# Redesigning a helical minibinder against a GNAT acetyltransferase

The starting design is a 68-residue minibinder that lays two helices against a GNAT family N-acetyltransferase from Micromonospora.

Target: MITTDHAAALAGTWAGFTVRLATTPDDLQAVVALRRRLRRHDAFYDPDGDALRDAVSYVWIAERDGDLVATGRAIPFATGAARSLEIDAPVADIGVDNSFMEIGGLVADPGSGLLAGQAIMRLATAWMAHNTACRRVFGFCRQPVTVFYRRLGFAVRPTPFVPTRSTVSGIPLFLIHRDLAAPV

Starting design: DRERRRELERLDERMPEFYRRFKKKVKRIKKGPPNNDEEILRAALEHRQKFRKILADYDRIARRSRRR

Predicted complex (target, then binder):
Amino acid sequence: MITTDHAAALAGTWAGFTVRLATTPDDLQAVVALRRRLRRHDAFYDPDGDALRDAVSYVWIAERDGDLVATGRAIPFATGAARSLEIDAPVADIGVDNSFMEIGGLVADPGSGLLAGQAIMRLATAWMAHNTACRRVFGFCRQPVTVFYRRLGFAVRPTPFVPTRSTVSGIPLFLIHRDLAAPV
Amino acid sequence: DRERRRELERLDERMPEFYRRFKKKVKRIKKGPPNNDEEILRAALEHRQKFRKILADYDRIARRSRRR
Repeated sequence: MITTDHAAALAGTWAGFTVRLATTPDDLQAVVALRRRLRRHDAFYDPDGDALRDAVSYVWIAERDGDLVATGRAIPFATGAARSLEIDAPVADIGVDNSFMEIGGLVADPGSGLLAGQAIMRLATAWMAHNTACRRVFGFCRQPVTVFYRRLGFAVRPTPFVPTRSTVSGIPLFLIHRDLAAPV
Repeated sequence: DRERRRELERLDERMPEFYRRFKKKVKRIKKGPPNNDEEILRAALEHRQKFRKILADYDRIARRSRRR
């Protein structure tokens, strides 16, 4: 059983979105379906890898009026499952260790605009800061997404890296990171 | 305190092992009969339940260390 701190499932409500952990088979199937619907043509789309990563991750969902409209994922670095390890991201440059979680897999229905993704990032990071041993988060994104993360208080490393092996080979990516205790 | 740190270190060593075991199970399922998406999902849910318990214990122990 998940402890009371983790089993609460609900991170909160913000801007009309309810953010909670995906905990049931139906939750995970809905997340898989959302990713396929919205991202199947995206270079980052990796459903086989997502199935593996979801098994060892906090998987967040945002709902509006009972409809799942967004998902995101936080992988404790201690699991060895971080996608940054697959692509040889230069995580040593930000001192990643087992106190970090890798955030990623953020997918939101366009009809919700940026608000559903923002709800996930605000509420899930606050939940993780309160309920986990994690002290920092990190991830990577393409250049246009860096503005979104800066608005959420992430530091963005200015030098991109280009993975040479993986499904995203050849795409310039930027490392992002933030203290979980920092205000969003 | 020293015992809690050792417990966290043991959990840190075990977490990648649980992930590797799950990856091997999924690879084995994919090499078997086709139409195996449901079997993979069930394996993922079973493994996730076990791993969530480990994560909850890890976080509880580490949070007590952090508050000190």

The binder's first helix rests Tyr19, Phe22, Lys23 and Val26 against the target's Leu52, while its Lys30 forms a salt bridge with the target's Asp48. The second helix runs from the target's Pro25 and Leu28 to the loop around Ala133. Along the way, binder Arg48 hydrogen bonds to the target backbone at Ala22, Asp54 and Ser57.

All structures and outcomes here are computed predictions, and none has been tested in the lab. Each round makes substitutions in the reference, the best design up to that point.

## Round 1: R48E/F51W/R66I

R48E/F51W/R66I is a predicted loss, and the model can no longer place the binder reliably. Glutamate cannot donate the hydrogen bonds that Arg48 made, isoleucine cannot replace those of Arg66, and tryptophan adds bulk where Phe51 met target Val56 and Thr79. Any of these could be responsible.

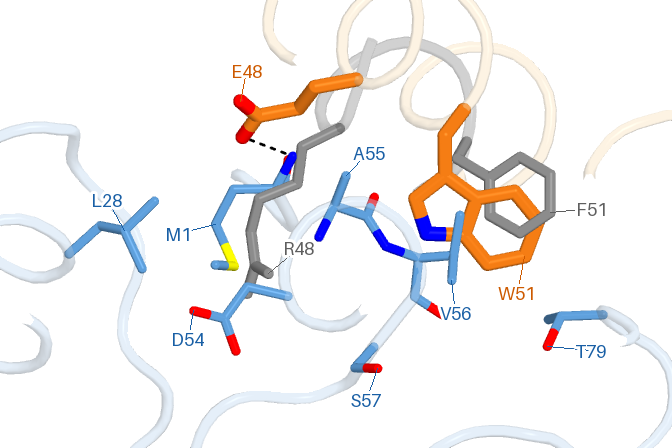
R48E and F51W near target Asp54, Val56, Ser57 and Thr79, with old side chains in gray, new ones in orange and target residues in blue. Here and below, any dashes link polar atoms that lie close in one sampled model; a bond that most other predictions lack is treated as absent in the text.

## Round 2: L55F/R66V

With L55F/R66V, computed binding is essentially unchanged, so the reference stays. Phenylalanine fills out the leucine's glancing contact with target Tyr58 and Pro76, while valine gives up the arginine's hydrogen bonds to the target backbone at Ala129, Thr132 and Cys134. The effects may cancel, or both may be small.

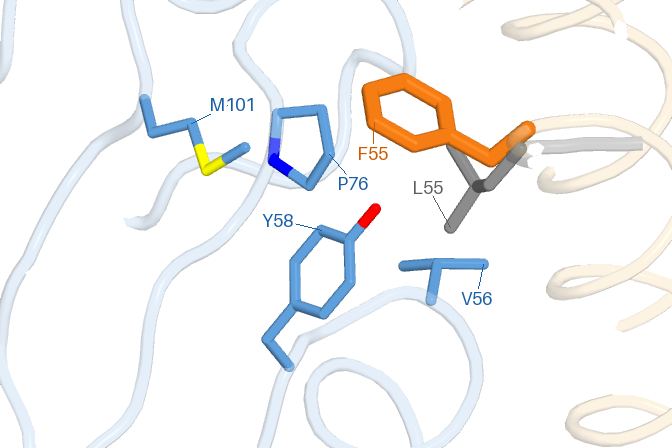
L55F beside target Tyr58 and Pro76.

## Round 3: L45Y/D59H

L45Y/D59H is predicted to improve binding and becomes the reference. Tyrosine keeps the leucine's contacts with target Pro25 and Leu28 and also reaches Thr24. Histidine preserves the aspartate's hydrogen bonds to target Tyr58 and the Ala133 backbone, and adds packing against Ala133. Both rings cover more surface, though their contributions cannot be separated.

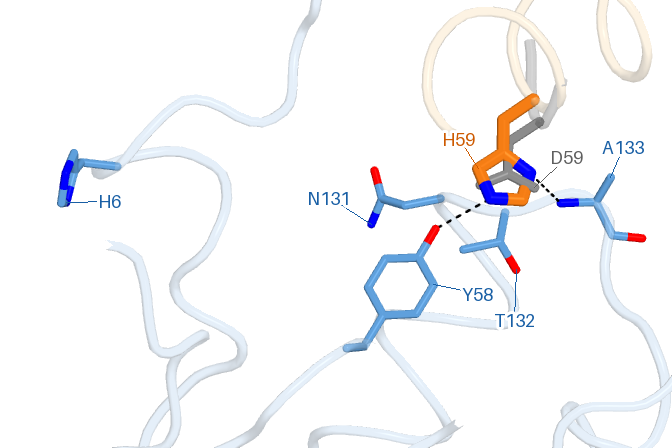
D59H with target Tyr58, Thr132 and Ala133.

## Round 4: R52I

R52I scores below the reference. The arginine only grazed target Leu21, whereas isoleucine contacts His6 and Ala7. Elsewhere, however, binder Arg48 loses its hydrogen bond to target Asp54, and binder Arg63 leaves target Asn131. Those losses may outweigh the new packing.

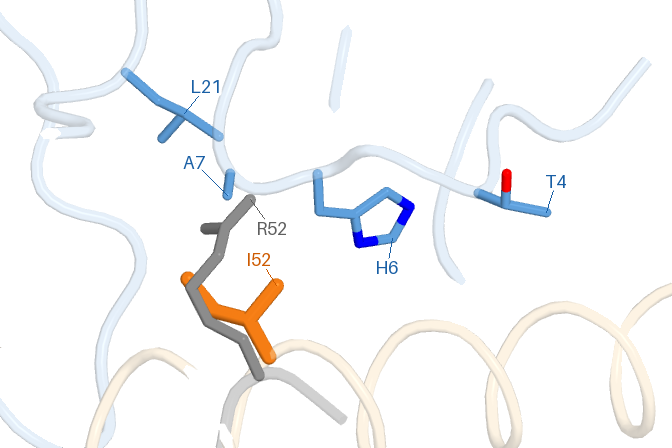
R52I near target His6, Ala7 and Leu21.

## Round 5: R48T

Computed binding goes down with R48T, and no dependable binding mode emerges. Threonine is probably too short to reach the target backbone at Ala22, Asp54 and Ser57 together. This lone substitution shows that losing the arginine can be enough to unsettle the modelled complex.

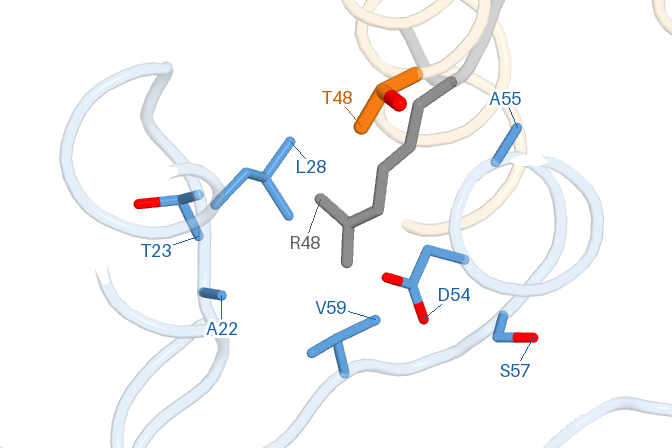
R48T among target Ala22, Leu28, Asp54 and Ser57.

## Round 6: K23M/A44R

K23M/A44R brings a large predicted loss and leaves the binder's position uncertain. Binder Lys23 lay against target Leu52, a role methionine could plausibly fill. Binder Ala44 sat just off target Ala51 and Ala55, where a long, charged arginine may not fit. Crowding there is a reasonable but unproven explanation.

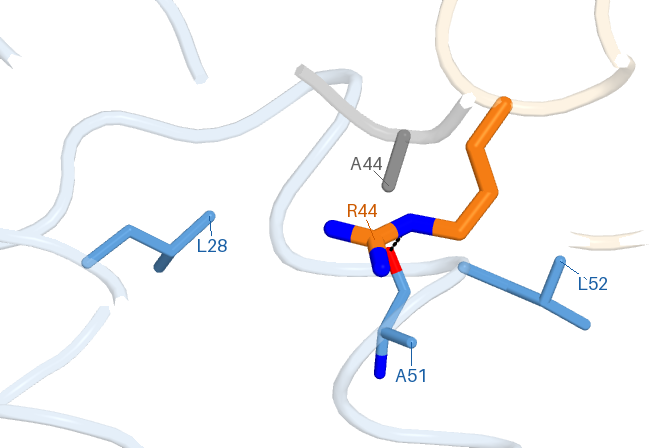
A44R near target Leu28, Ala51 and Leu52.

## Round 7: R52F

R52F comes out ahead in the prediction and is carried forward. Like isoleucine, phenylalanine meets target His6 and Ala7, but it also reaches Tyr58, and binder Arg48 keeps its hydrogen bonds. A flat aromatic ring seems to suit this surface better than a branched aliphatic side chain.

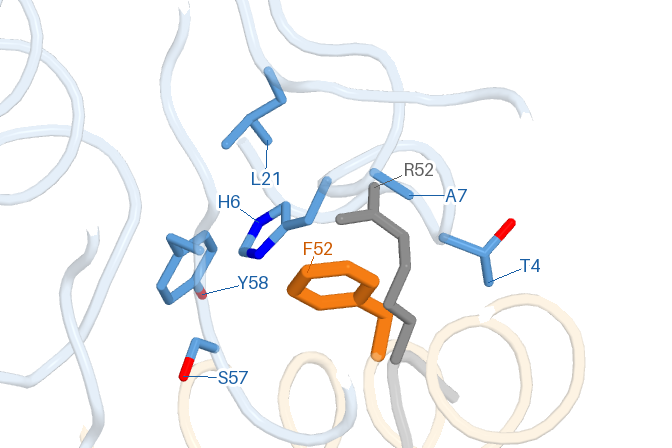
R52F with target His6, Ala7 and Tyr58.

## Round 8: F52W/R63S

F52W/R63S is predicted to impair binding. Tryptophan stays against target Tyr58 but trades His6 and Ala7 for Ile2 and Leu21. Serine loses the arginine's hydrogen bond to the target's His130 backbone, along with its packing against Asn131 and Ala133. Either the shifted ring or the shortened side chain could explain the result.

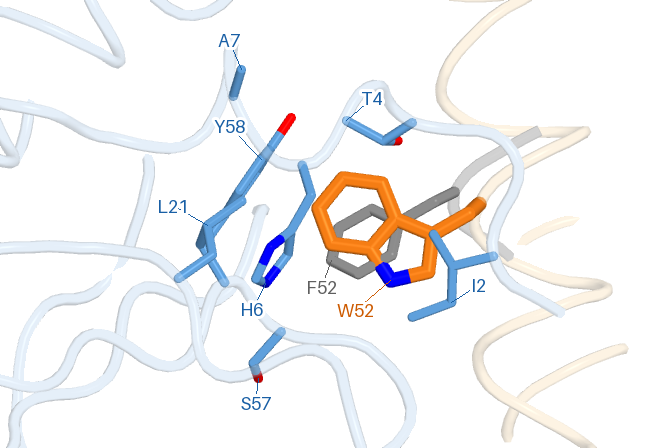
F52W amid target Ile2, His6, Leu21 and Tyr58.

## Round 9: R48H

R48H scores far below the reference, with no trustworthy placement of the binder. Histidine can donate hydrogen bonds, but it lacks arginine's reach and broad guanidinium group. It probably cannot bridge the same stretches of target backbone.

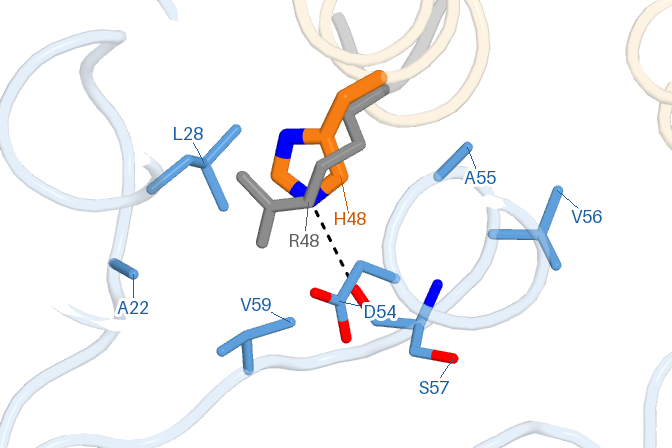
R48H near target Ala22, Asp54 and Ser57.

## Round 10: K23S/R63Q

K23S/R63Q comes out behind in the prediction. Serine nearly loses touch with target Leu52, which the lysine's long carbon chain had covered. Glutamine keeps the arginine's hydrogen bond to target His130 but not its packing against Asn131 and Ala133. Lost surface at either position may account for the decline.

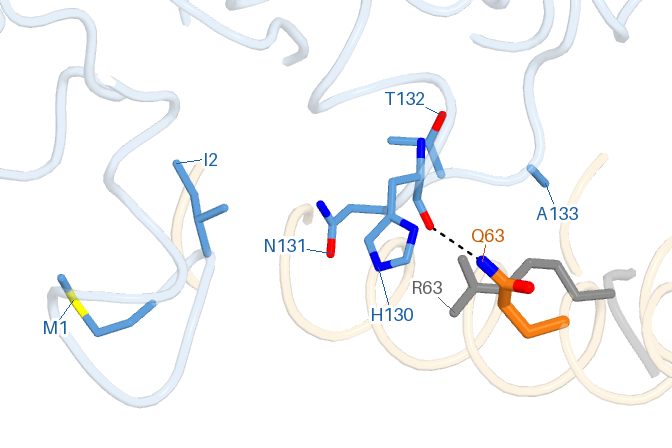
R63Q beside target His130, Asn131 and Ala133.

## Round 11: A44V

A44V is a predicted gain and gives a new reference. Where alanine only brushed target Ala51 and Ala55, valine sits against both and against Asp54. Its extra methyl groups appear to fill a small gap beside this target helix.

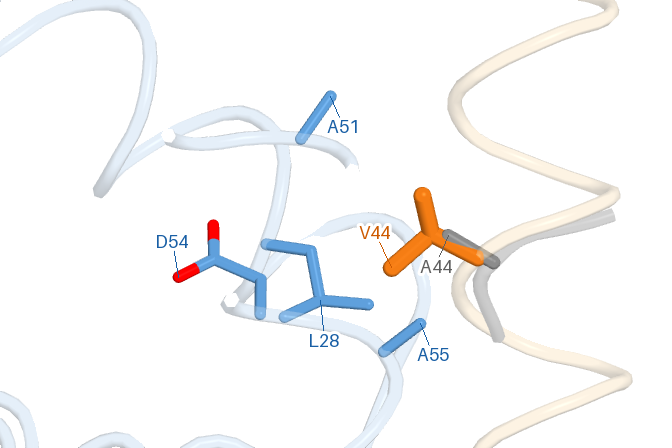
A44V facing target Ala51, Asp54 and Ala55.

## Round 12: M15Y/R63N

Computed binding drops with M15Y/R63N. Tyrosine touches target Ala78 and Thr79, just as methionine did. Arg63, now only loosely near target His130 and Asn131, gives way to an asparagine that hydrogen bonds to the Thr132 backbone. These contacts do not explain the loss.

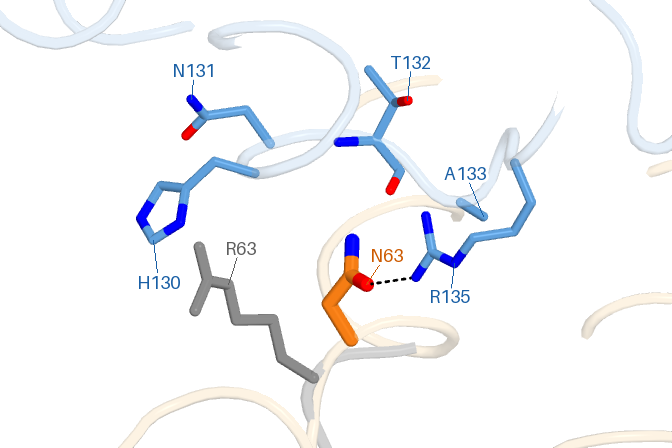
R63N near target His130, Asn131 and Thr132.

## Round 13: Y58F

Y58F scores level with the reference and is not kept. Without its hydroxyl, this binder ring has less contact with target Ala133. New contacts elsewhere, including binder His59 with target His6, may compensate.

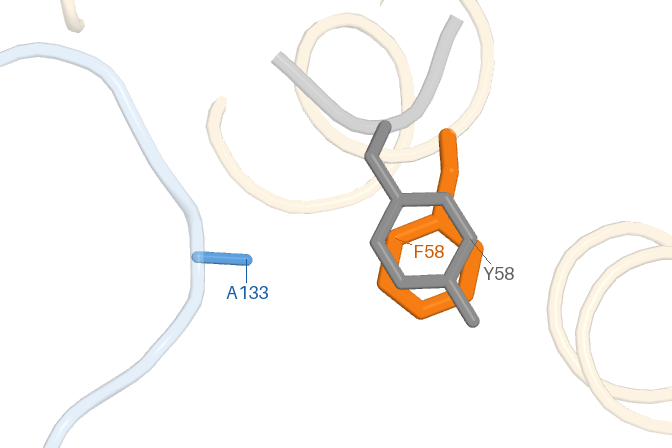
Y58F next to target Ala133.

## Round 14: R48G/F51W

The prediction for R48G/F51W is a steep loss, with no convincing docked arrangement. Glycine removes the arginine's whole hydrogen-bonding side chain and tends to weaken helices. Tryptophan replaces a ring that lay against target Val56, Pro76 and Thr79, but its effect is unknown, since it only ever appears with a substitution at binder position 48.

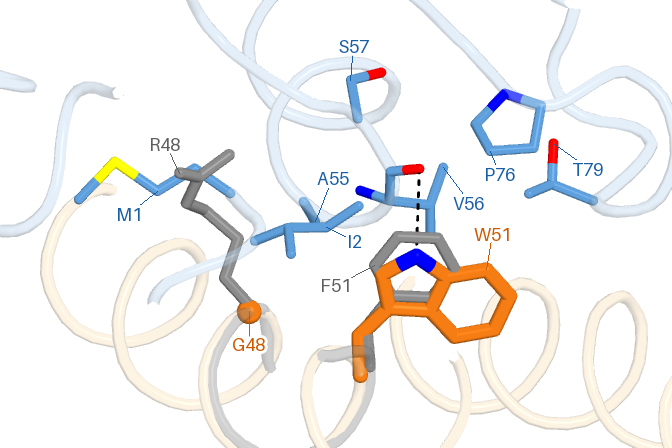
R48G and F51W near target Ala55, Val56, Ser57, Pro76 and Thr79.

## Round 15: Y45R

Y45R lowers predicted binding. Arginine still meets target Pro25 and Leu28 but loses Thr24. A broad, uncharged ring probably covers this largely nonpolar patch better than a flexible, charged chain.

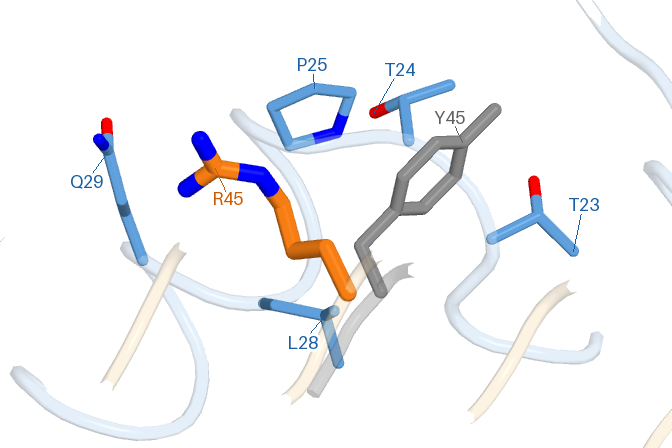
Y45R with target Thr24, Pro25 and Leu28.

## Round 16: F18M/Y19H/K30R

Computed binding goes up with F18M/Y19H/K30R, and all three are kept. Neither residue at binder position 18 makes lasting contact with the target. Histidine retains the tyrosine's contacts with target Leu52 and Ala81 but drops Val56 and Gly80, and arginine maintains the salt bridge to target Asp48.

Elsewhere, binder Met15 lets go of the target, while the second helix gains contacts with target Ser57, Pro76 and Thr132. The binder may be settling differently, but no single substitution can take the credit.

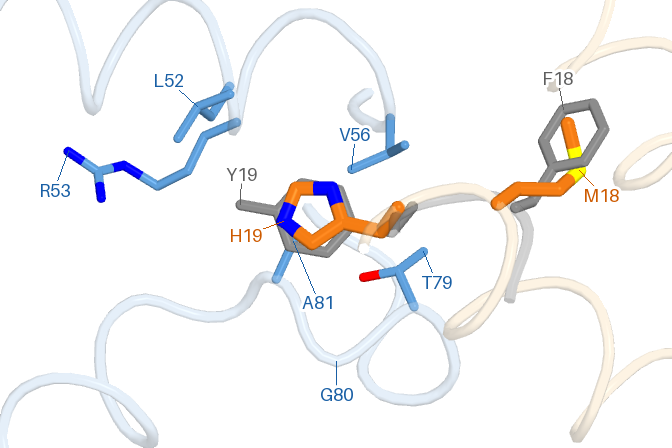
Y19H and F18M near target Leu52, Val56, Gly80 and Ala81.

## The resulting design

The best design carries F18M/Y19H/K30R/A44V/L45Y/R52F/D59H. It is predicted to bind far better than the start, and its interface is modelled with confidence.

Final design: DRERRRELERLDERMPEMHRRFKKKVKRIRKGPPNNDEEILRAVYEHRQKFFKILADYHRIARRSRRR

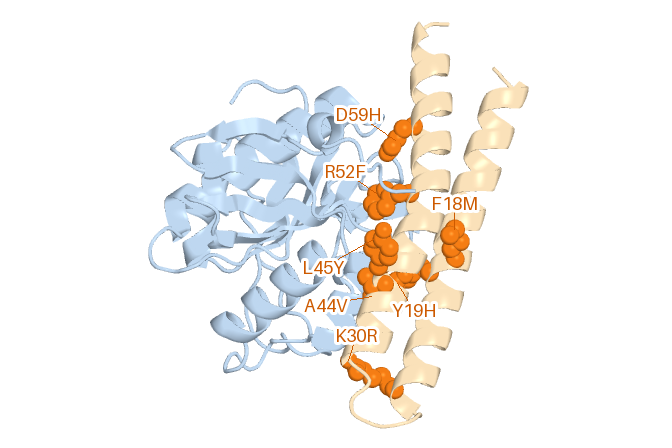
The whole final complex, with the target in pale blue, the binder in pale orange and side chains that differ from the start as orange spheres.

## What this target wants

Above all, the predictions favor arginine at binder position 48, hydrogen bonding to the target backbone at Ala22, Asp54 and Ser57. Every design that replaces it loses a reliable placement.

Around that anchor, they favor uncharged side chains sized to the surface. Valine at binder position 44 suits target Ala51 and Ala55, and tyrosine at 45 covers target Thr24, Pro25 and Leu28. Phenylalanine at 52 lies against target Tyr58, with Ile2 and Ser57 as its other partners in the final model. Histidine at 59, introduced together with Tyr45, combines hydrogen bonding and packing at target Tyr58 and Ala133.

On the binder's first helix, the favored design covers target Leu52 with His19, Phe22, Lys23 and Val26, and keeps a positive charge at position 30 opposite target Asp48.

The predictions argue against isoleucine at binder position 52 and arginine at 45. They more tentatively discourage arginine at 44, tryptophan at 51 or 52, and replacing Lys23 or Arg63, since those changes are only seen in combinations.